# Side-chain swaps in a nanobody against a DUF493 family protein

The target was a DUF493 family protein from a Myxococcales bacterium, possibly one domain of it. The site spanned an N-terminal loop, a short helix and the following strand, along with residues near the C-terminus.

Target sequence: MTSTPTPPHPRTAPSRDALLAVHDFPGEFIIKVFGPGPEQSDFNTRAAALAREVIRDEARITTRERVTPSGAKVCVTLEMHVLTVEEVEQVYARLYTLRDLLMIL

Starting nanobody: QVQLQESGGGLVEAGGSLRLSCLGSGLFSSINRVGWFRQAPGKEREFVASIRMSDGSTNYADSVKGRFTISRDNAKNTVYLQMSSLKPEDTAVYYCAGSPFSSLPVWGQGTQVTVSS

Predicted complex (target, then binder):
Amino acid sequence: MTSTPTPPHPRTAPSRDALLAVHDFPGEFIIKVFGPGPEQSDFNTRAAALAREVIRDEARITTRERVTPSGAKVCVTLEMHVLTVEEVEQVYARLYTLRDLLMIL
Amino acid sequence: QVQLQESGGGLVEAGGSLRLSCLGSGLFSSINRVGWFRQAPGKEREFVASIRMSDGSTNYADSVKGRFTISRDNAKNTVYLQMSSLKPEDTAVYYCAGSPFSSLPVWGQGTQVTVSS
């Protein structure tokens, strides 16, 4: 069974109109992605790689990780400089292919 | 940590006016743009208007151009939607949204606007 985490109000990913309405393009965009910790999985590496498939310029993306005290979960923070709303849509689409995704913020 | 709360909805006759407020709390200064959206029963949520907080530039959906005005008061952490010449088709729950720290948008809980004919 596959299920996609749901944000509080819109569906799993915001619509293009929502993204254009509340973000500037070009501009900063930050996504936090939650999954199993690095002792149980390679989730962190896969999440960062998927984002970098879209944001290929290394100067436009920084990835950071925070592991819970128990080690059970990781939060991967994707700090991006995006040129277009399409880049954001493509990053979300790629991240939602992660089968072990717990949540995206 | 940004929270948004809409207010000002209610029942109004067609042709009337109403002003909605979107009050922000927490790190409201982290929001670059605030947008208003609405959702009528059985329909998808749709864009209404947006404002850039730094310079006040605005965008409007074609369906509300000339009738609705979005504005902000940065000192009060508030964005307004002034609605005029209201039509029954404007009946919806109205939501405000913003993108703190350029992240996924945060949404308010909504305020009901009902326009009777």

Numbering is sequential along each chain rather than by an antibody scheme, and swaps always refer to the binder. Every structure and every verdict on binding came from computational prediction, not measurement.

In the starting design, the first lead, framework residues F37, F47 and W107 covered target A18 and A21. R33 (CDR1) and R52 (CDR2) formed salt bridges with target D24, while CDR3 ran from target V22 to the strand at I30.

## 1. R33S and S99Y

Swapping in R33S and S99Y lowered the design's rank. R33 had paired with target D24, and S99 in CDR3 had hydrogen-bonded to the backbone of target V22. The design could not be placed reliably, perhaps because serine cannot replace the charge or because tyrosine crowded the helix.

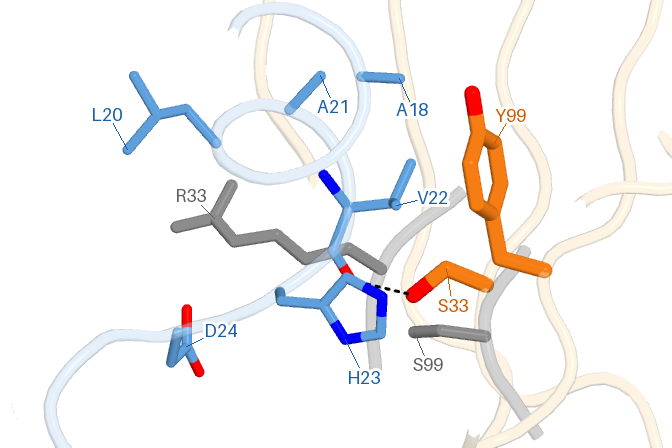
S99Y and R33S near target A21, V22, H23 and D24, with old side chains gray, new ones orange and target residues blue. The close-ups each come from a single predicted structure, whose polar contacts are dashed; the description keeps to bonds found in a majority of the models.

## 2. G35I and S102W

With G35I and S102W, computed binding went down. G35 in CDR1 had grazed target V22, and S102 had lain against target E28 while forming a backbone hydrogen bond with target I30. No dependable pose emerged. Both swaps added bulk, and either may have been hard to accommodate.

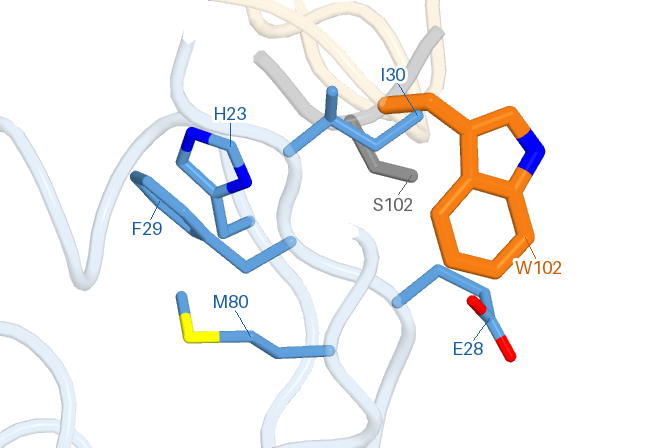
S102W laid onto the earlier pose, near target E28, F29 and I30.

## 3. S50D and A97E

S50D and A97E together were predicted to destabilize the complex. S50 in CDR2 and A97 in CDR3 had lightly contacted target A21 and V22, respectively. The new pose was uncertain, but carboxylates beside these nonpolar residues would plausibly shed water without finding a compensating charge.

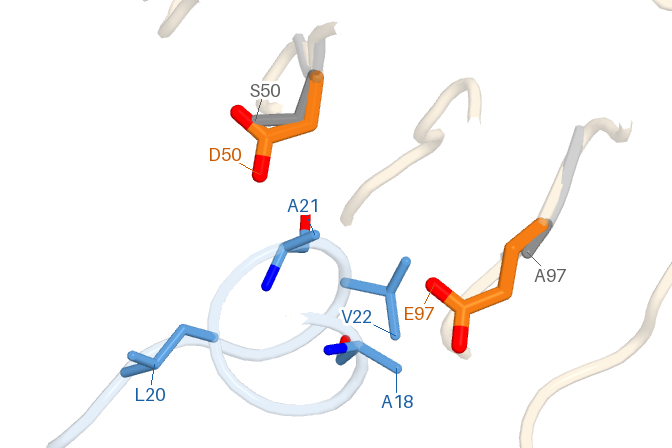
S50D and A97E laid onto the earlier pose, near target A18, A21 and V22.

## 4. R33H and G98V

The design carrying R33H and G98V ranked below the current lead. Its placement was unreliable. Histidine, shorter than arginine and mostly neutral, is a poor substitute in a salt bridge with target D24. Valine may also have strained CDR3 where glycine had skimmed target V22.

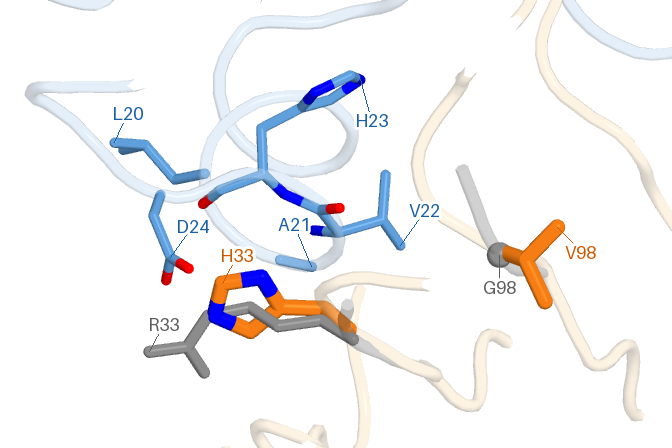
R33H and G98V laid onto the earlier pose, near target V22, H23 and D24.

## 5. S50T and L104R

S50T and L104R raised computed binding sharply, and this design became the current lead. T50 gained a hydrogen bond to the backbone of target A21. In CDR3, L104 had rested against target P14, Y92 and L105. R104 kept the P14 and L105 contacts and added hydrogen bonds to the backbones of target T12 and I104. Arginine's long stem can stand in for leucine while its tip reaches carbonyls, although either swap could have driven the gain.

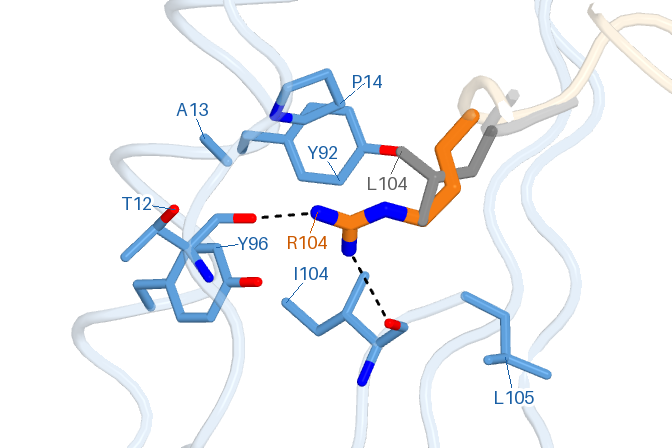
L104R among target T12, P14, Y92, I104 and L105.

## 6. R33F and R104Y

R33F with R104Y ranked far lower. The nanobody adopted another pose, in which F33 met target Y96, L101, L102 and M103, and Y104 only brushed target H23. The new hydrophobic contacts apparently did not repay the loss of the salt bridge and backbone hydrogen bonds made by the two arginines.

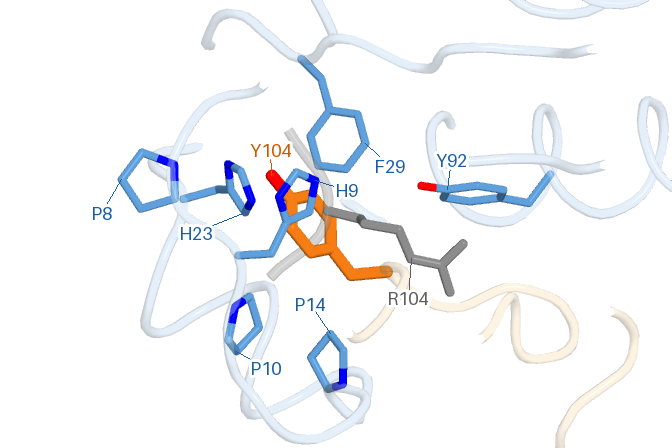
R104Y with target P10, P14, H23 and Y92.

## 7. R52N and S103I

Computed binding fell steeply with R52N and S103I. No trustworthy pose remained. Asparagine could not reproduce R52's salt bridge to target D24. Residue 103 in CDR3 had bonded to target H23 through its backbone, which isoleucine could in principle still do, so the lost charge was the likelier cause.

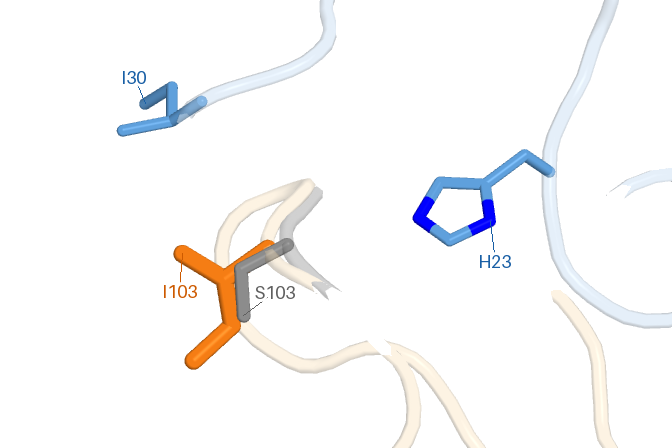
S103I beside target H23 and I30.

## 8. R33K, G35L, R52V and P105D

The swaps R33K, G35L, R52V and P105D were predicted to destabilize the complex greatly. The pose was unresolved, leaving several possible causes. Only a lysine remained to answer target D24, leucine added bulk near target V22, and aspartate replaced a CDR3 proline that had nestled against nonpolar target P14, A18 and V22.

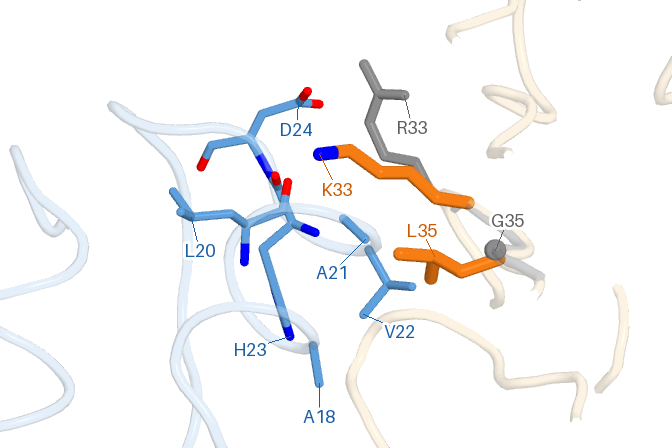
R33K and G35L laid onto the earlier pose, near target A21, V22 and D24.

## 9. S102Y and S103L

S102Y and S103L ranked higher and were carried forward in the current lead. Both positions kept their backbone hydrogen bonds, to target I30 and H23, respectively. Y102 extended its contact from target E28 to F29, and L103 reached target I30 and K32. Binder N32 also gained a hydrogen bond to target D24. The larger side chains probably helped by covering more of the strand without disturbing the backbone pairing.

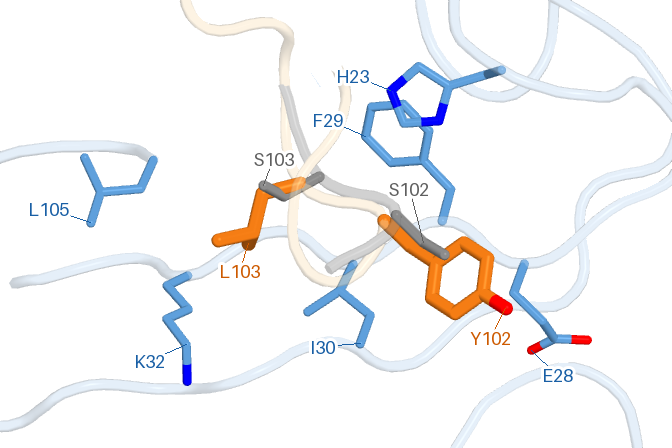
S102Y and S103L beside target H23, E28, F29, I30 and K32.

## 10. N32Q and R52L

After N32Q and R52L, the design ranked far below the current lead. Both original residues had engaged target D24, and the variant could not be docked with confidence. Glutamine retains an amide, whereas leucine offers a carboxylate nothing, which made R52L the stronger suspect.

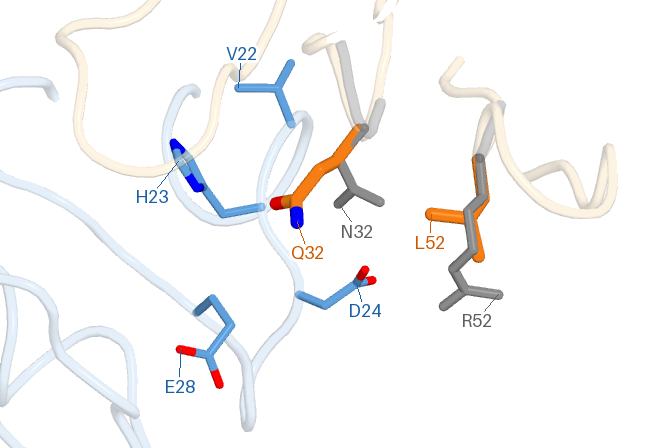
N32Q and R52L laid onto the earlier pose, near target H23, D24 and E28.

## 11. N32F, R52V, F101I and Y102L

Combining N32F, R52V, F101I and Y102L sent computed binding far down. No reliable structure resulted. Two polar partners of target D24 had become hydrophobic, and CDR3 had lost two rings, although F101 had only skimmed target I30. The poorer complement to D24 was a plausible cause, but was not isolated.

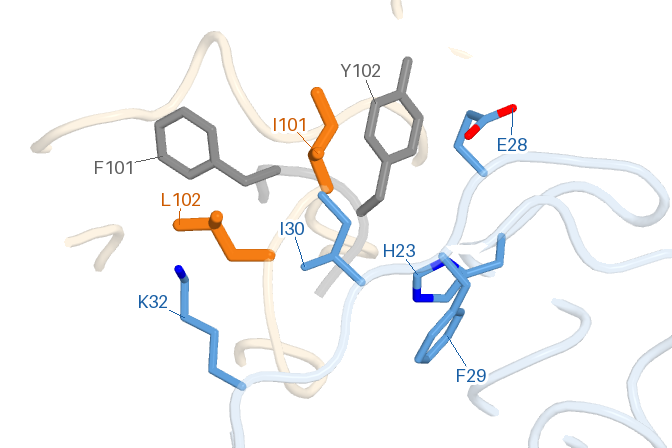
Y102L and F101I laid onto the earlier pose, near target E28, F29 and I30.

## 12. N32K, S99A, Y102S and R104A

A lower rank followed from N32K, S99A, Y102S and R104A. The pose shifted, and binder K32 formed a salt bridge with target E28 in place of N32's bond to target D24. A99 lost the hydrogen bond to target V22, and S102 no longer reached target F29. A104 lost the bond to target T12 and only grazed target P14, Y92 and L105, probably leaving that patch underfilled.

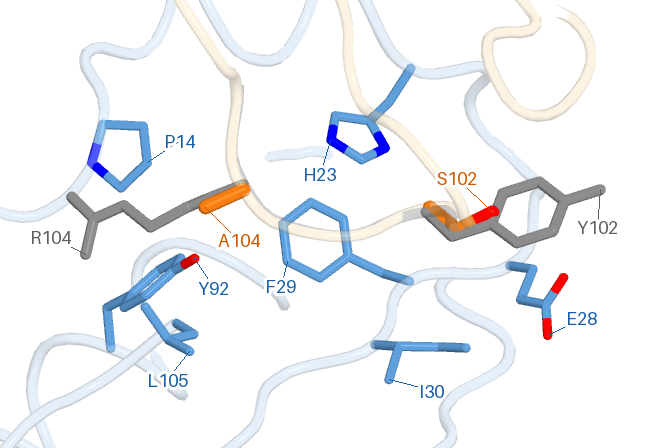
R104A and Y102S with target P14, E28, I30, Y92 and L105.

## 13. R33Y, G98P, L103F and R104Y

R33Y, G98P, L103F and R104Y brought a large drop in computed binding. In a different pose, Y33 bonded to the backbones of target E28 and I30, F103 moved to target P14, A18, L19 and H23, and P98 made no consistent contact. Y104 still bonded to target T12. The aromatic residues thus found partners, but these seemingly could not replace the original arrangement, including R33's salt bridge.

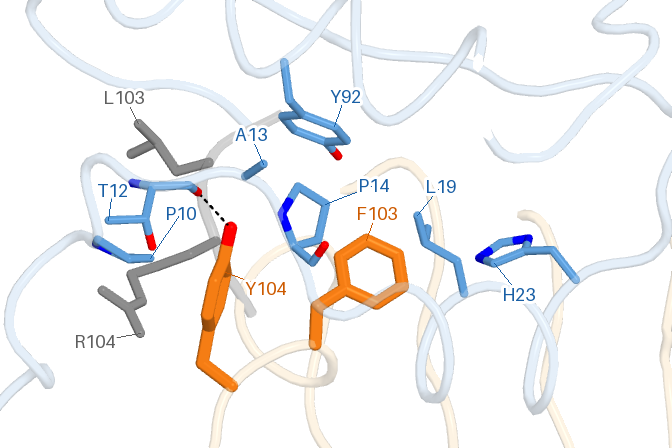
R104Y and L103F near target T12, P14, L19 and H23, with the old binder laid onto the new pose.

## 14. N32K, A97P, S99A and Y102D

N32K, A97P, S99A and Y102D were predicted to stabilize the complex, making this design the current lead. P97 sat more fully against target V22, and T50 added contact with target A21. A99 stayed against target V22 and H23 without its hydrogen bond, while binder K32 merely grazed target E28. D102 kept the backbone bond to target I30, but the contacts did not explain why an acid was tolerated beside target E28.

Design 12 shared N32K and S99A, so its lower rank probably arose from the differences at binder positions 97, 102 or 104.

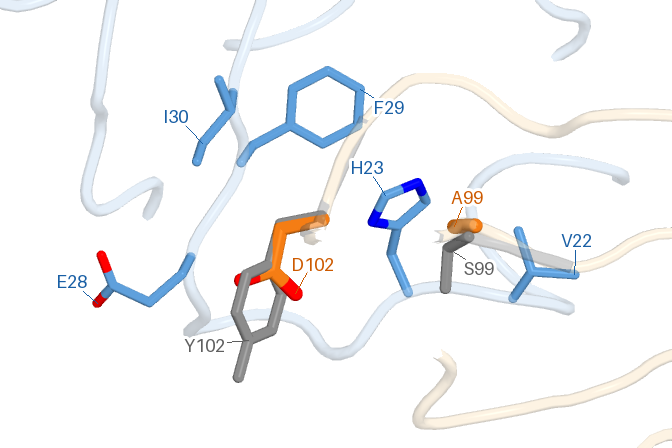
Y102D and S99A beside target V22, H23, E28 and I30.

## 15. R33H and R52P

R33H and R52P pushed the design far down the ranking. Both salt-bridge partners of target D24 were gone, and no credible pose was found. Proline may additionally have distorted CDR2, but the result fitted the earlier losses whenever either arginine was replaced.

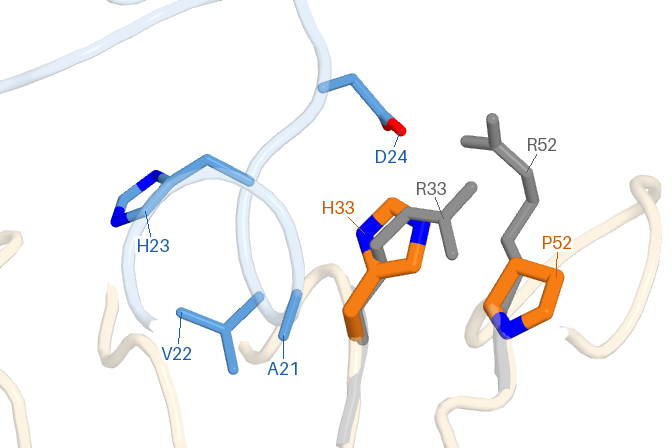
R33H and R52P laid onto the earlier pose, near target V22, H23 and D24.

## 16. D102V and R104F

With D102V and R104F, the complex was predicted to be much less stable. F104 contacted target P14, Y92, I104 and L105 but could not hydrogen-bond to target T12. V102 lost the backbone bond to target I30, and L103 slid from target I30 and K32 toward H23 and F29. Hydrophobic contact apparently did not compensate for loosening these two anchors.

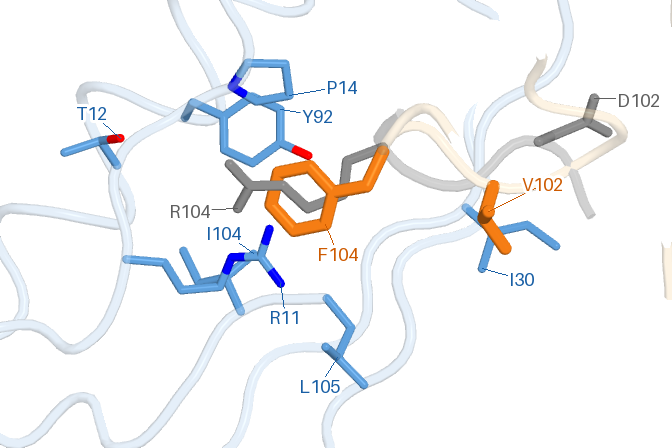
R104F and D102V with target T12, P14, I30, Y92 and L105.

## 17. K32N, T50Y, G98I and R104Y

The design with K32N, T50Y, G98I and R104Y ranked much lower. Its pose was indeterminate. Asparagine had served at binder position 32 in earlier leads, so the likelier causes were bulk at 50 and 98, beside target A21 and V22, or loss of R104's fit around target T12 and P14.

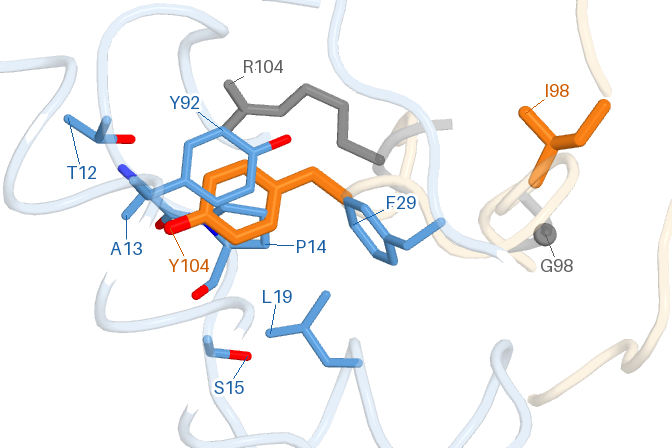
R104Y and G98I laid onto the earlier pose, near target T12, P14, L19 and Y92.

## What the predictions favored

Design 14 was the best overall, ranking far above the start with a confidently predicted interface. It carried N32K, S50T, A97P, S99A, S102D, S103L and L104R.

Final sequence: QVQLQESGGGLVEAGGSLRLSCLGSGLFSSIKRVGWFRQAPGKEREFVATIRMSDGSTNYADSVKGRFTISRDNAKNTVYLQMSSLKPEDTAVYYCPGAPFDLRPVWGQGTQVTVSS

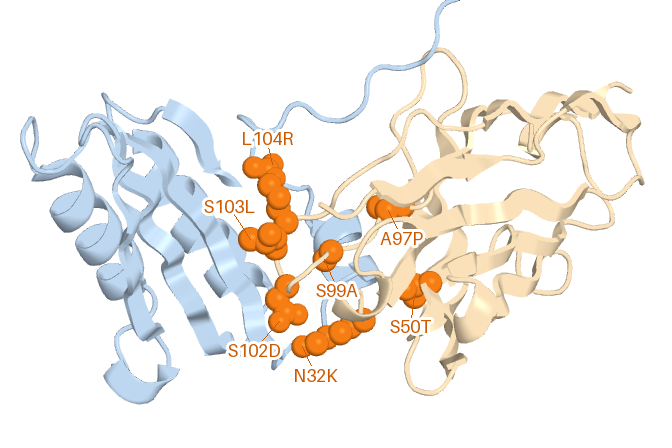
The final complex, with the target pale blue, the binder pale orange and side chains differing from the start as orange spheres.

No swap was tested alone, so these preferences were inferred from combinations. The predictions favored arginines at binder positions 33 and 52, facing target D24, and every design replacing either ranked lower. They also favored R104, which combined a long stem against target P14, Y92 and L105 with a hydrogen bond to the target T12 backbone. Alanine or an aromatic residue there appeared only in lower-ranked designs.

Around target A18, A21 and V22, the models preferred compact binder residues (T50, P97, A99 and P105) alongside the unchanged framework aromatics. Along the target strand, they favored L103 and an intact backbone bond from binder position 102 to target I30, which serine, tyrosine and aspartate all supported. The changes to avoid, on these predictions, were enlarging binder G35 or G98, placing acids or bulky rings against the target helix, and trading polar anchors for hydrophobic contact.